The target is an HxlR-like helix-turn-helix protein from Chryseobacterium.

Target sequence: MTIKNTNDNLHSLQKFLKLFSGKLRAEIFLLAIKSSLRFNSLLREIEGANKQSLAIALKDLTKAKILQKVTIKSKPLHIEYYLSEKGKLLIPLFEKLEEILVKGKY

Starting minibinder: SEELKEKLKALAKRMKKMSKEFVKRVDEYEEKYDEMKKEGASEEEKKKHTKEMFRFISEFLKKFFVALKEMDEIEEELEEEEELAFLFNN

Predicted complex (target, then binder):
């Protein structure tokens, strides 16, 4: 546990929190647990979503390899987003934390 | 390489076990809180218990993110190997 390793751990925690900062990214993740996602469906389903913020959120989650972006076909363009195997590892963590926060017990 | 793929699989298995233990440990904290409440524990005792639970959660998140960073590094190395192999085998 060097000072550099401690700073690396802090950056990892900050990156995690940033990935899910704001309501939009967390809602995208929770919807991805249930089914594959399409951009226009998300735009309709998530209150307050707009095209620019949604595109940025999907790009960030894909770049972090939480989501997989898959082109099903090119003509007409059909893209879907799936929870990656890495993203699936986060499911029990998110479900438990959401339960704790929603209960308001503490 | 196969070595990197095996490392990735082993890391994923470890993280699955960590997540299961996390859920179990949090459930235990919550059950104890419920017992304290039924038995009439003071507000201070309940607050102390809750602080201990959130301290555990924070410490777990740090460990989990270290493992997540390791997974990122392995995935990057694997992508680089595949790109180089494609270039040199074509």
């Amino acid at each position: 546990m060097t000072i550099k390793n401690t700073n690396d751990n802090l950056h990892s925690l900050q990156k995690f929190l940033k990935l899910f900062s704001g309501k939009l990214r967390a809602e995208i993740f929770l919807l991805a647990i249930k089914s594959s996602l399409r951009f226009n469906s998300l735009l309709r389903e998530i209150e307050g979503a707009n095209k620019q913020s949604l595109a940025i959120a999907l790009k960030d989650l894909t770049k972090a390899k939480i989501l997989q972006k898959v082109t099903i076909k090119s003509k007409p363009l059909h893209i879907e987003y799936y929870l990656s195997e890495k993203g699936k590892l986060l499911i029990p963590l998110f479900e438990k934390l959401e339960e704790i926060l929603v209960k308001g017990k503490y | 390489s196969e070595e990197l793929k095996e490392k990735l699989k082993a890391l994923a298995k470890r993280m699955k076990k960590m997540s299961k233990e996390f859920v179990k440990r949090v459930d235990e904290y919550e059950e104890k809180y419920d017992e304290m409440k039924k038995e009439g524990a003071s507000e201070e005792e309940k607050k102390k218990h809750t602080k201990e639970m959130f301290r555990f959660i924070s410490e777990f998140l740090k460990k989990f993110f270290v493992a997540l960073k390791e997974m990122d590094e392995i995935e990057e190395e694997l992508e680089e190997e595949e790109e180089l192999a494609f270039l040199f085998n074509n």

All structures here are computed, and the effect of each substitution is inferred from those models rather than measured.

## Candidate 1

What happens when the binder's serine 19 goes to alanine and phenylalanine 64 to leucine? Ser19, in the first helix, touches the target's Pro92; Phe64, in the second, meets its Leu90 and Leu93.

Prediction: Computed binding goes down. Ala19 shifts to Leu93, while Leu64 trades Leu90 for the target's Phe16. Leucine may fill this hydrophobic patch less well than a ring, though either substitution could be responsible.

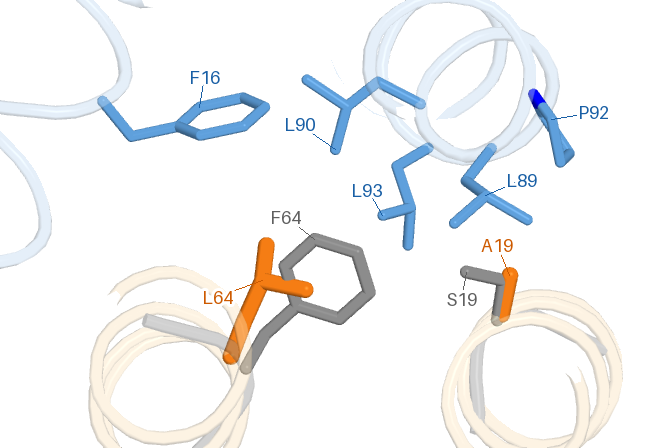
Binder substitutions phenylalanine 64 to leucine and serine 19 to alanine near Leu90, Pro92 and Leu93, with old side chains gray, new ones orange and target residues blue. Here and below, any dashes link polar atoms that lie close in one sampled model; the text counts only contacts that most of the models share.

## Candidate 2

How about lysine 16 to methionine and threonine 50 to valine? Lys16, in the binder's first helix, rests on the target's Leu89, and Thr50, in the second, on its Tyr106.

Prediction: Computed binding holds about steady. Both replacements keep their partners, suggesting that these contacts need carbon surface more than a charge or hydroxyl.

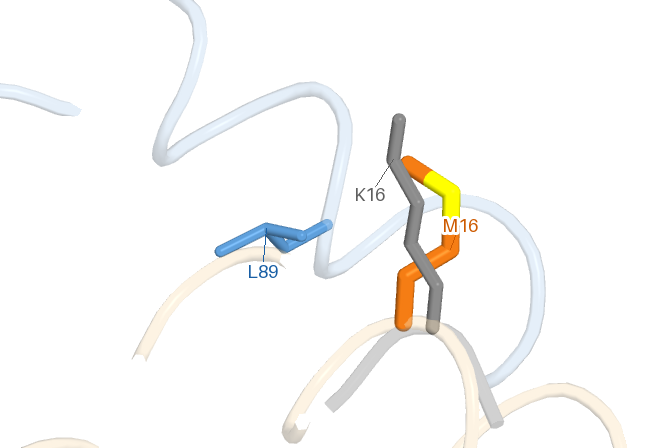
Binder lysine 16 to methionine, beside the target's Leu89.

## Candidate 3

What about phenylalanine 22 to isoleucine and glutamate 79 to aspartate? The first-helix Phe22 lies against the target's Leu93 and Lys96, while the second-helix Glu79 forms a salt bridge with its Lys65.

Prediction: The pair is predicted to diminish binding sharply. Asp79 keeps the bridge, but Ile22 only grazes Leu93, making the lost ring the likelier cause.

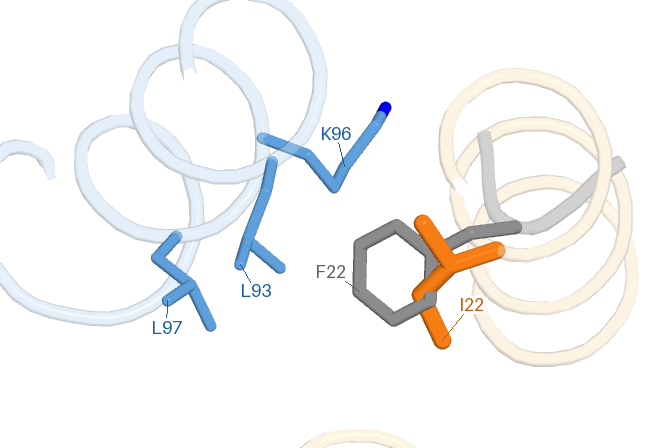
Binder phenylalanine 22 to isoleucine, with the target's Leu93, Lys96 and Leu97.

## Candidate 4

What follows from isoleucine 57 to threonine and leucine 61 to phenylalanine, both in the second helix? Ile57 skims the target's Leu97 and Ile100, and Leu61 touches its Leu93.

Prediction: There is little change in computed binding. Phe61 spreads across the target's Leu13, Phe16, Leu93 and Leu97, while Thr57 stays marginal. The more polar threonine might offset a gain from the ring.

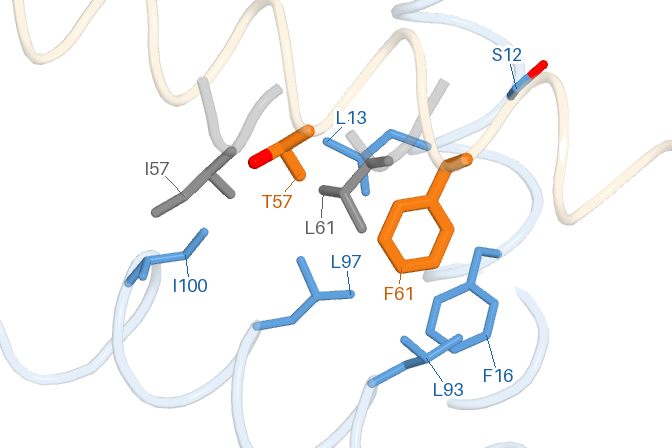
Binder leucine 61 to phenylalanine and isoleucine 57 to threonine, near the target's Leu13, Phe16, Leu93 and Leu97.

## Candidate 5

How does the binder fare with aspartate 27 to glutamine and phenylalanine 64 to alanine? Asp27, in the first helix, pairs with the target's Lys96, and Phe64 covers its Leu90 and Leu93.

Prediction: Computed binding goes down steeply. Neutral Gln27 loses the salt bridge, and Ala64 makes no lasting contact with the target. Both losses could contribute.

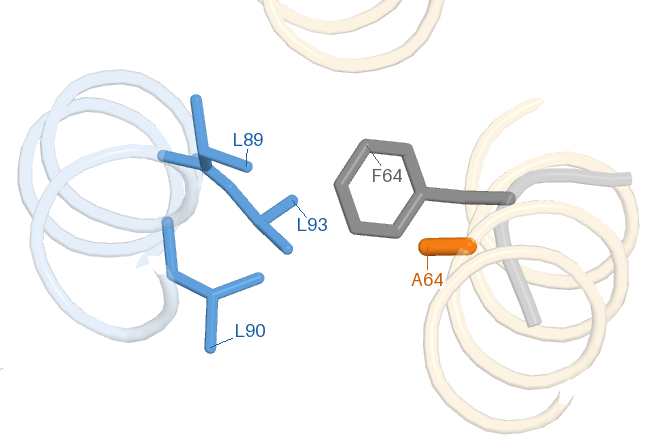
Binder phenylalanine 64 to alanine, facing the target's Leu89, Leu90 and Leu93.

## Candidate 6

What if phenylalanine 22 goes to tyrosine and phenylalanine 65 to isoleucine? Phe22 contacts the target's Leu93 and Lys96; Phe65, in the second helix, meets its Ser12, Leu13 and Phe16.

Prediction: These substitutions are predicted to diminish binding. Both keep their partners, so their own contacts don't explain the decline, although the binder's Val23 and Phe64 each lose one.

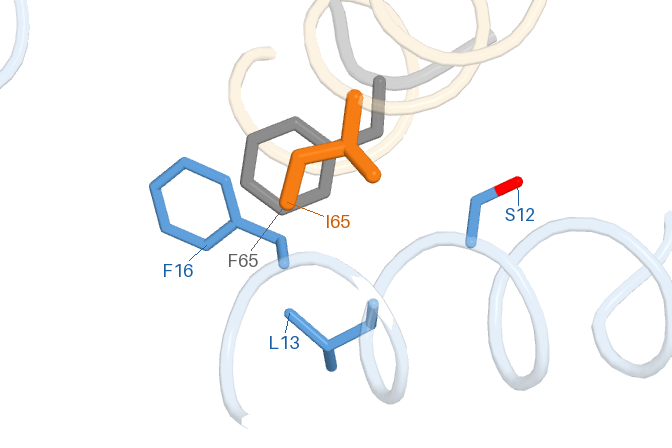
Binder phenylalanine 65 to isoleucine, beside the target's Ser12, Leu13 and Phe16.

## Candidate 7

And if phenylalanine 65 to isoleucine comes with methionine 53 to phenylalanine? Met53, in the second helix, touches the target's Tyr106, while Phe65 sits against its Ser12, Leu13 and Phe16.

Prediction: Down goes computed binding, by a wide margin. Phe53 keeps Tyr106, but Ile65 loses Leu13, and salt bridges to the target's Lys96 and Asp8 disappear. The altered side chains may nudge the whole binder out of position.

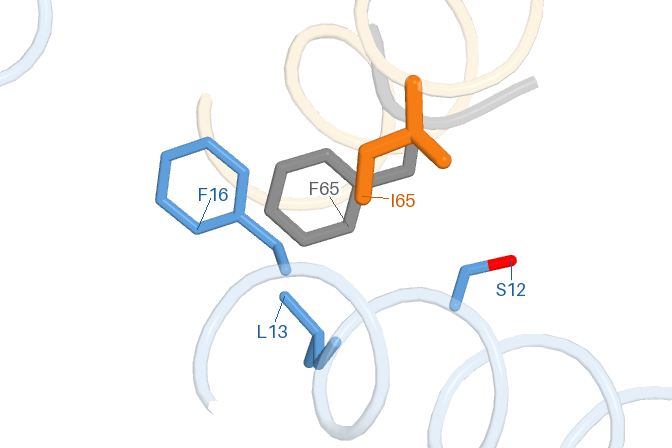
Binder phenylalanine 65 to isoleucine in this candidate, with the target's Ser12, Leu13 and Phe16.

## Candidate 8

What comes of glutamate 30 to methionine with leucine 61 to phenylalanine? The first-helix Glu30 bridges to the target's Lys96 and hydrogen-bonds to its Tyr106, but sits near its like-charged Glu99. Leu61 touches the target's Leu93.

Prediction: Computed binding stays roughly level. Met30 rests on Glu99, and Phe61 adds the target's Ser12, Phe16 and Leu97. Those gains may be canceled by the loss of Glu30's bonds and of binder contacts with the target's Lys105.

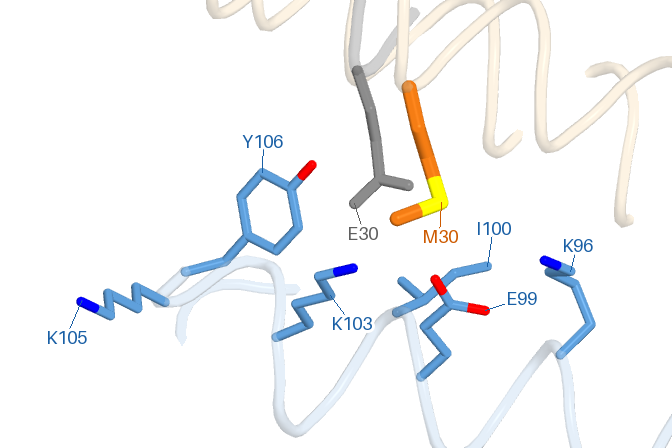
Binder glutamate 30 to methionine, near the target's Lys96, Glu99 and Tyr106.

## Candidate 9

What about glutamate 30 to glutamine and glutamate 75 to alanine? Glu30 lies among the target's Lys96, Glu99 and Tyr106, and the second-helix Glu75 brushes its Lys65 and Lys86.

Prediction: The pair leaves computed binding essentially unchanged. Gln30 leans on Tyr106, and Ala75 has no consistent partner. Neutralizing position 30 removes an attraction and a repulsion, which may balance.

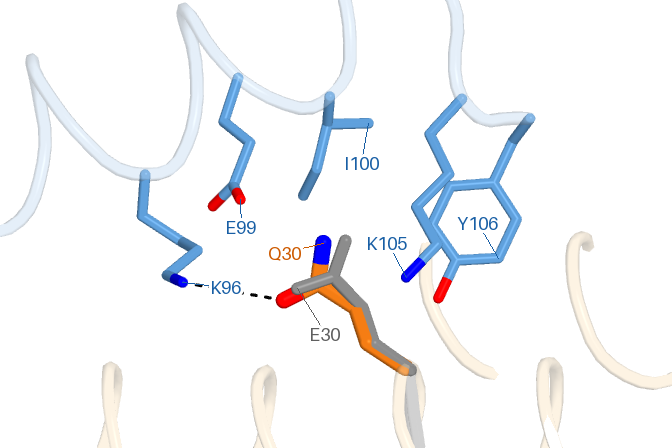
Binder glutamate 30 to glutamine, among the target's Lys96, Glu99 and Tyr106.

## Candidate 10

How do leucine 61 to phenylalanine and methionine 71 to phenylalanine work together? Leu61 touches the target's Leu93, and Met71, further along the second helix, meets its Lys86 and Leu89.

Prediction: Computed binding goes up, making this the best design so far, and both substitutions carry forward. Phe61 reaches the target's Ser12, Leu13, Phe16, Leu93 and Leu97, while Phe71 keeps methionine's partners. Broad rings plausibly suit these largely hydrophobic surfaces. Phe61 gave no net gain in two earlier pairings, however, so it cannot take sole credit.

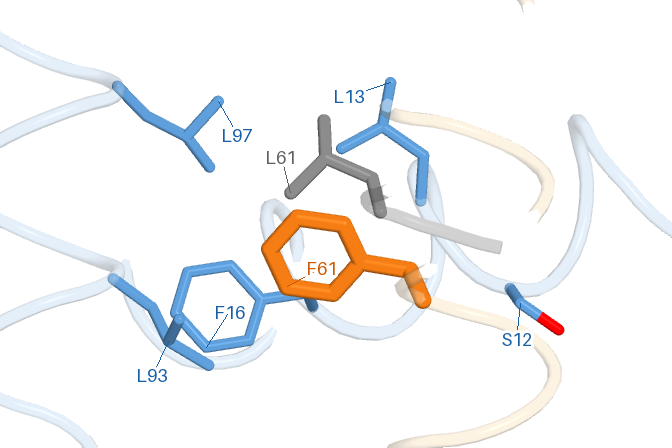
Binder leucine 61 to phenylalanine, with the target's Ser12, Leu13, Phe16, Leu93 and Leu97.

## Candidate 11

On this new background, what do phenylalanine 22 to methionine and lysine 62 to tyrosine do? Phe22 sits against the target's Leu93 and Lys96; the second-helix Lys62 grazes its Asp8, Asn9 and Ser12.

Prediction: They are predicted to diminish binding greatly. Met22 keeps both partners and Tyr62 settles on Asn9, but the binder's Ile57, Phe61 and Phe64 each lose a contact. The hydrophobic center may fit less snugly.

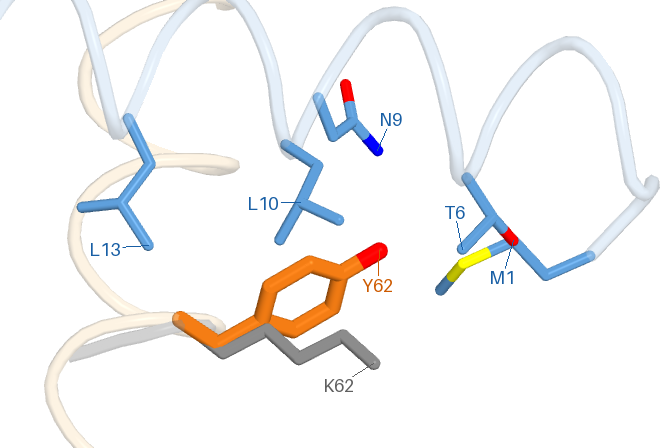
Binder lysine 62 to tyrosine, near the target's Asn9, Leu10 and Leu13.

## Candidate 12

What happens with phenylalanine 60 to methionine and glutamate 76 to serine, both in the second helix? Phe60 contacts the target's Leu93, and Glu76 just reaches its Lys65.

Prediction: Computed binding goes down heavily. Neither replacement holds a contact with the target. Since Glu76 was peripheral, losing the ring against Leu93 seems the likelier cause.

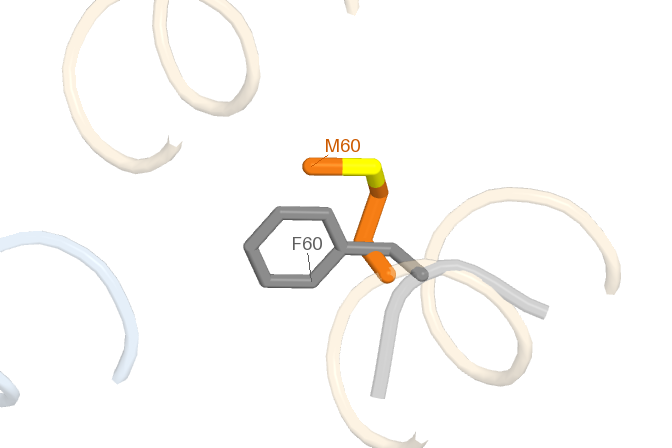
Binder phenylalanine 60 to methionine, with no target residue close enough to draw.

## Candidate 13

How about tyrosine 33 to glutamate and leucine 68 to glutamine? Tyr33, in the first helix, lies against the target's Lys105 and Tyr106; Leu68, in the second, touches its Lys86.

Prediction: Computed binding goes down drastically. The binder cannot be placed reliably, leaving the new contacts unknown. Both substitutions remove nonpolar surface, which may matter even beside lysines, with their long carbon chains.

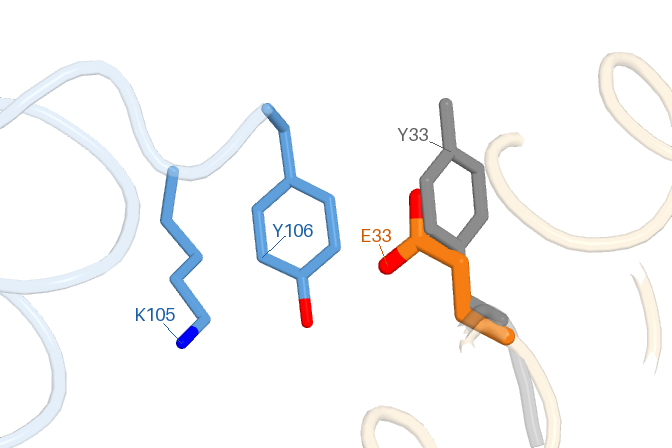
Binder tyrosine 33 to glutamate, with the target's Lys105 and Tyr106.

## Candidate 14

What of phenylalanine 22 to leucine and aspartate 34 to glutamate, both in the first helix? Phe22 meets the target's Leu93 and Lys96, and Asp34 forms a salt bridge with its Lys105.

Prediction: The combination is predicted to diminish binding severely, and the binder's placement becomes uncertain. Glu34 preserves the charge, so suspicion falls on the missing ring.

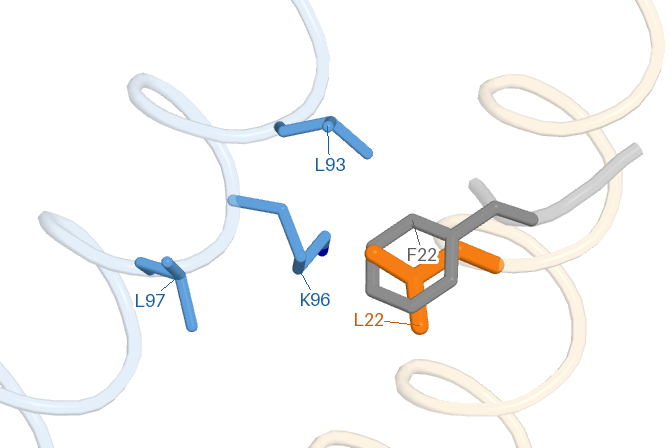
Binder phenylalanine 22 to leucine, with the target's Leu93, Lys96 and Leu97.

## Candidate 15

What if lysine 16 goes to tyrosine and glutamate 79 to glutamine? The binder's Lys16 rests on the target's Leu89, and Glu79 pairs with its Lys65.

Prediction: Computed binding hardly moves. Tyr16 only brushes Leu89 and Gln79 loses the salt bridge, suggesting that these outlying contacts contribute little.

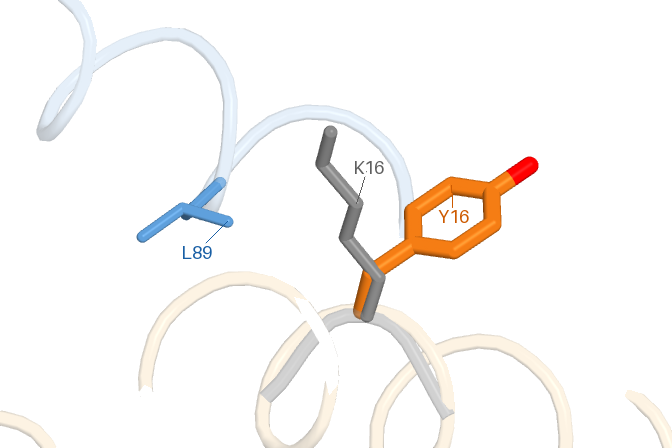
Binder lysine 16 to tyrosine, beside the target's Leu89.

## Candidate 16

How do glutamate 30 to phenylalanine and glutamate 76 to leucine fare? Glu30 bridges to the target's Lys96 near its Glu99, while Glu76 skims its Lys65.

Prediction: Computed binding goes down. Phe30 touches the target's Glu99, Ile100 and Tyr106, and Leu76 finds no stable partner. Methionine and glutamine were tolerated at 30, so a rigid ring may fit poorly there, or Glu76 may matter more than its contact suggests.

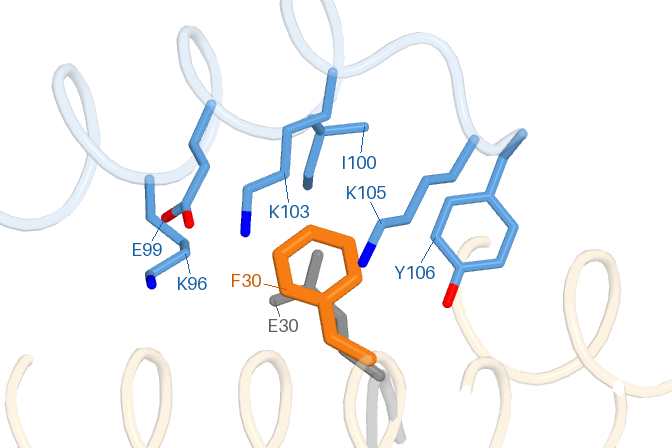
Binder glutamate 30 to phenylalanine, near the target's Glu99, Ile100 and Tyr106.

## Candidate 17

What about phenylalanine 22 to leucine with tyrosine 33 to leucine? Phe22 contacts the target's Leu93 and Lys96, and Tyr33 its Lys105 and Tyr106.

Prediction: This is predicted to diminish binding markedly, and no dependable arrangement of the complex emerges. Leucine is hydrophobic, but it may be unable to replace a flat aromatic face at one or both sites.

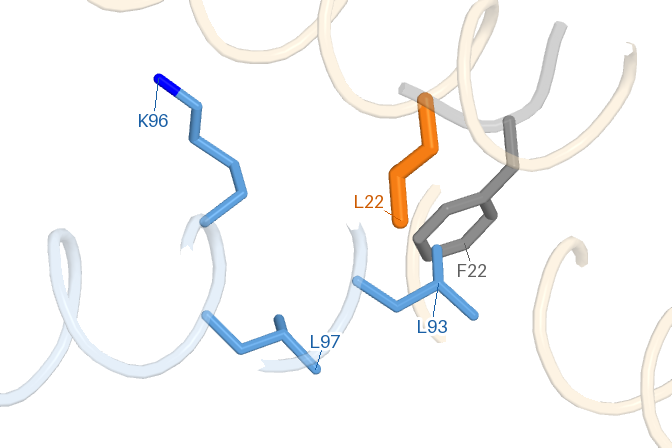
Binder phenylalanine 22 to leucine in this candidate, near the target's Leu93, Lys96 and Leu97.

## Candidate 18

What follows from serine 19 to glycine and phenylalanine 65 to glutamate? Ser19 touches the target's Pro92, and Phe65 now rests on its Lys15 and Phe16.

Prediction: The pair is predicted to boost binding, and both substitutions are kept. Gly19 only grazes the target's Leu93, while Glu65 hydrogen-bonds to its Ser12 and forms a salt bridge with its Lys15. Glutamate appears to suit this polar rim in a way isoleucine could not, though glycine may share the credit.

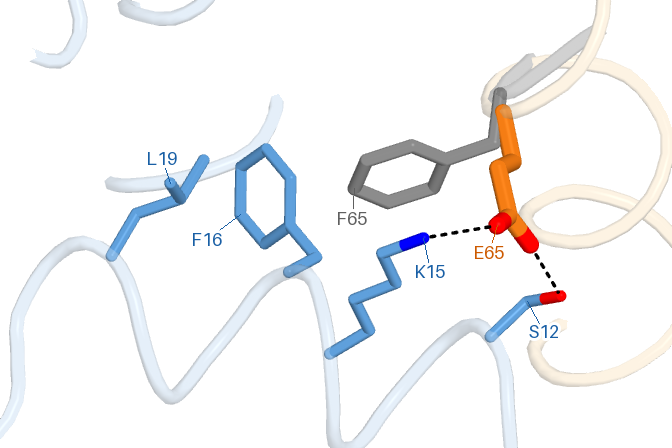
Binder phenylalanine 65 to glutamate, with the target's Ser12, Lys15 and Phe16.

## What the target wants

Candidate 18 is the best design overall, with a confidently modelled interface and computed binding far above the start. It carries serine 19 to glycine, leucine 61 to phenylalanine, phenylalanine 65 to glutamate and methionine 71 to phenylalanine.

Final sequence: SEELKEKLKALAKRMKKMGKEFVKRVDEYEEKYDEMKKEGASEEEKKKHTKEMFRFISEFFKKFEVALKEFDEIEEELEEEEELAFLFNN

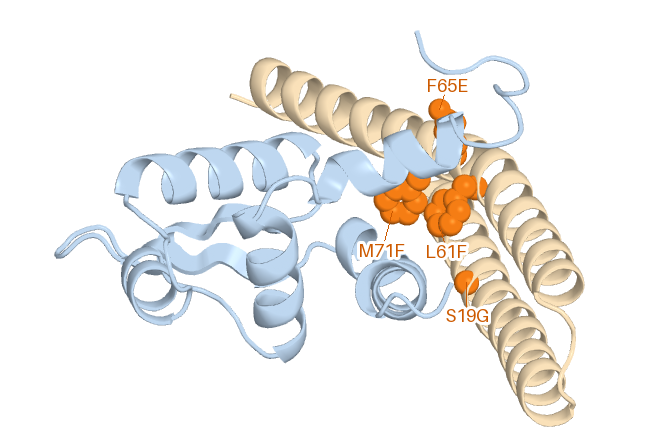
The final complex, with the target pale blue, the binder pale orange and side chains that differ from the start as orange spheres.

The predictions favor an aromatic center. The binder's Phe22, Phe60, Phe61 and Phe64 surround the target's Leu93, with Phe61 extending to its Leu13, Phe16 and Leu97. On the flanks, they favor Phe71 against the target's Lys86 and Leu89, and Tyr33 against its Lys105 and Tyr106.

Around that center, the preferred design offers acidic side chains to target lysines: Glu65 to Lys15, Asp27 to Lys96, Asp34 to Lys105 and Asp72 to Lys86. Binder positions 16, 50, 75 and 79 look tolerant, and position 30 accepts flexible neutral side chains.

Substitutions always came in pairs, so individual blame is uncertain. Still, the predictions argue against a ring at binder position 30, isoleucine at 65, glutamine at 68, and replacing Tyr33, Phe60 or Phe64. Above all they favor keeping Phe22, since every candidate that changes it, even to tyrosine, has lower computed binding.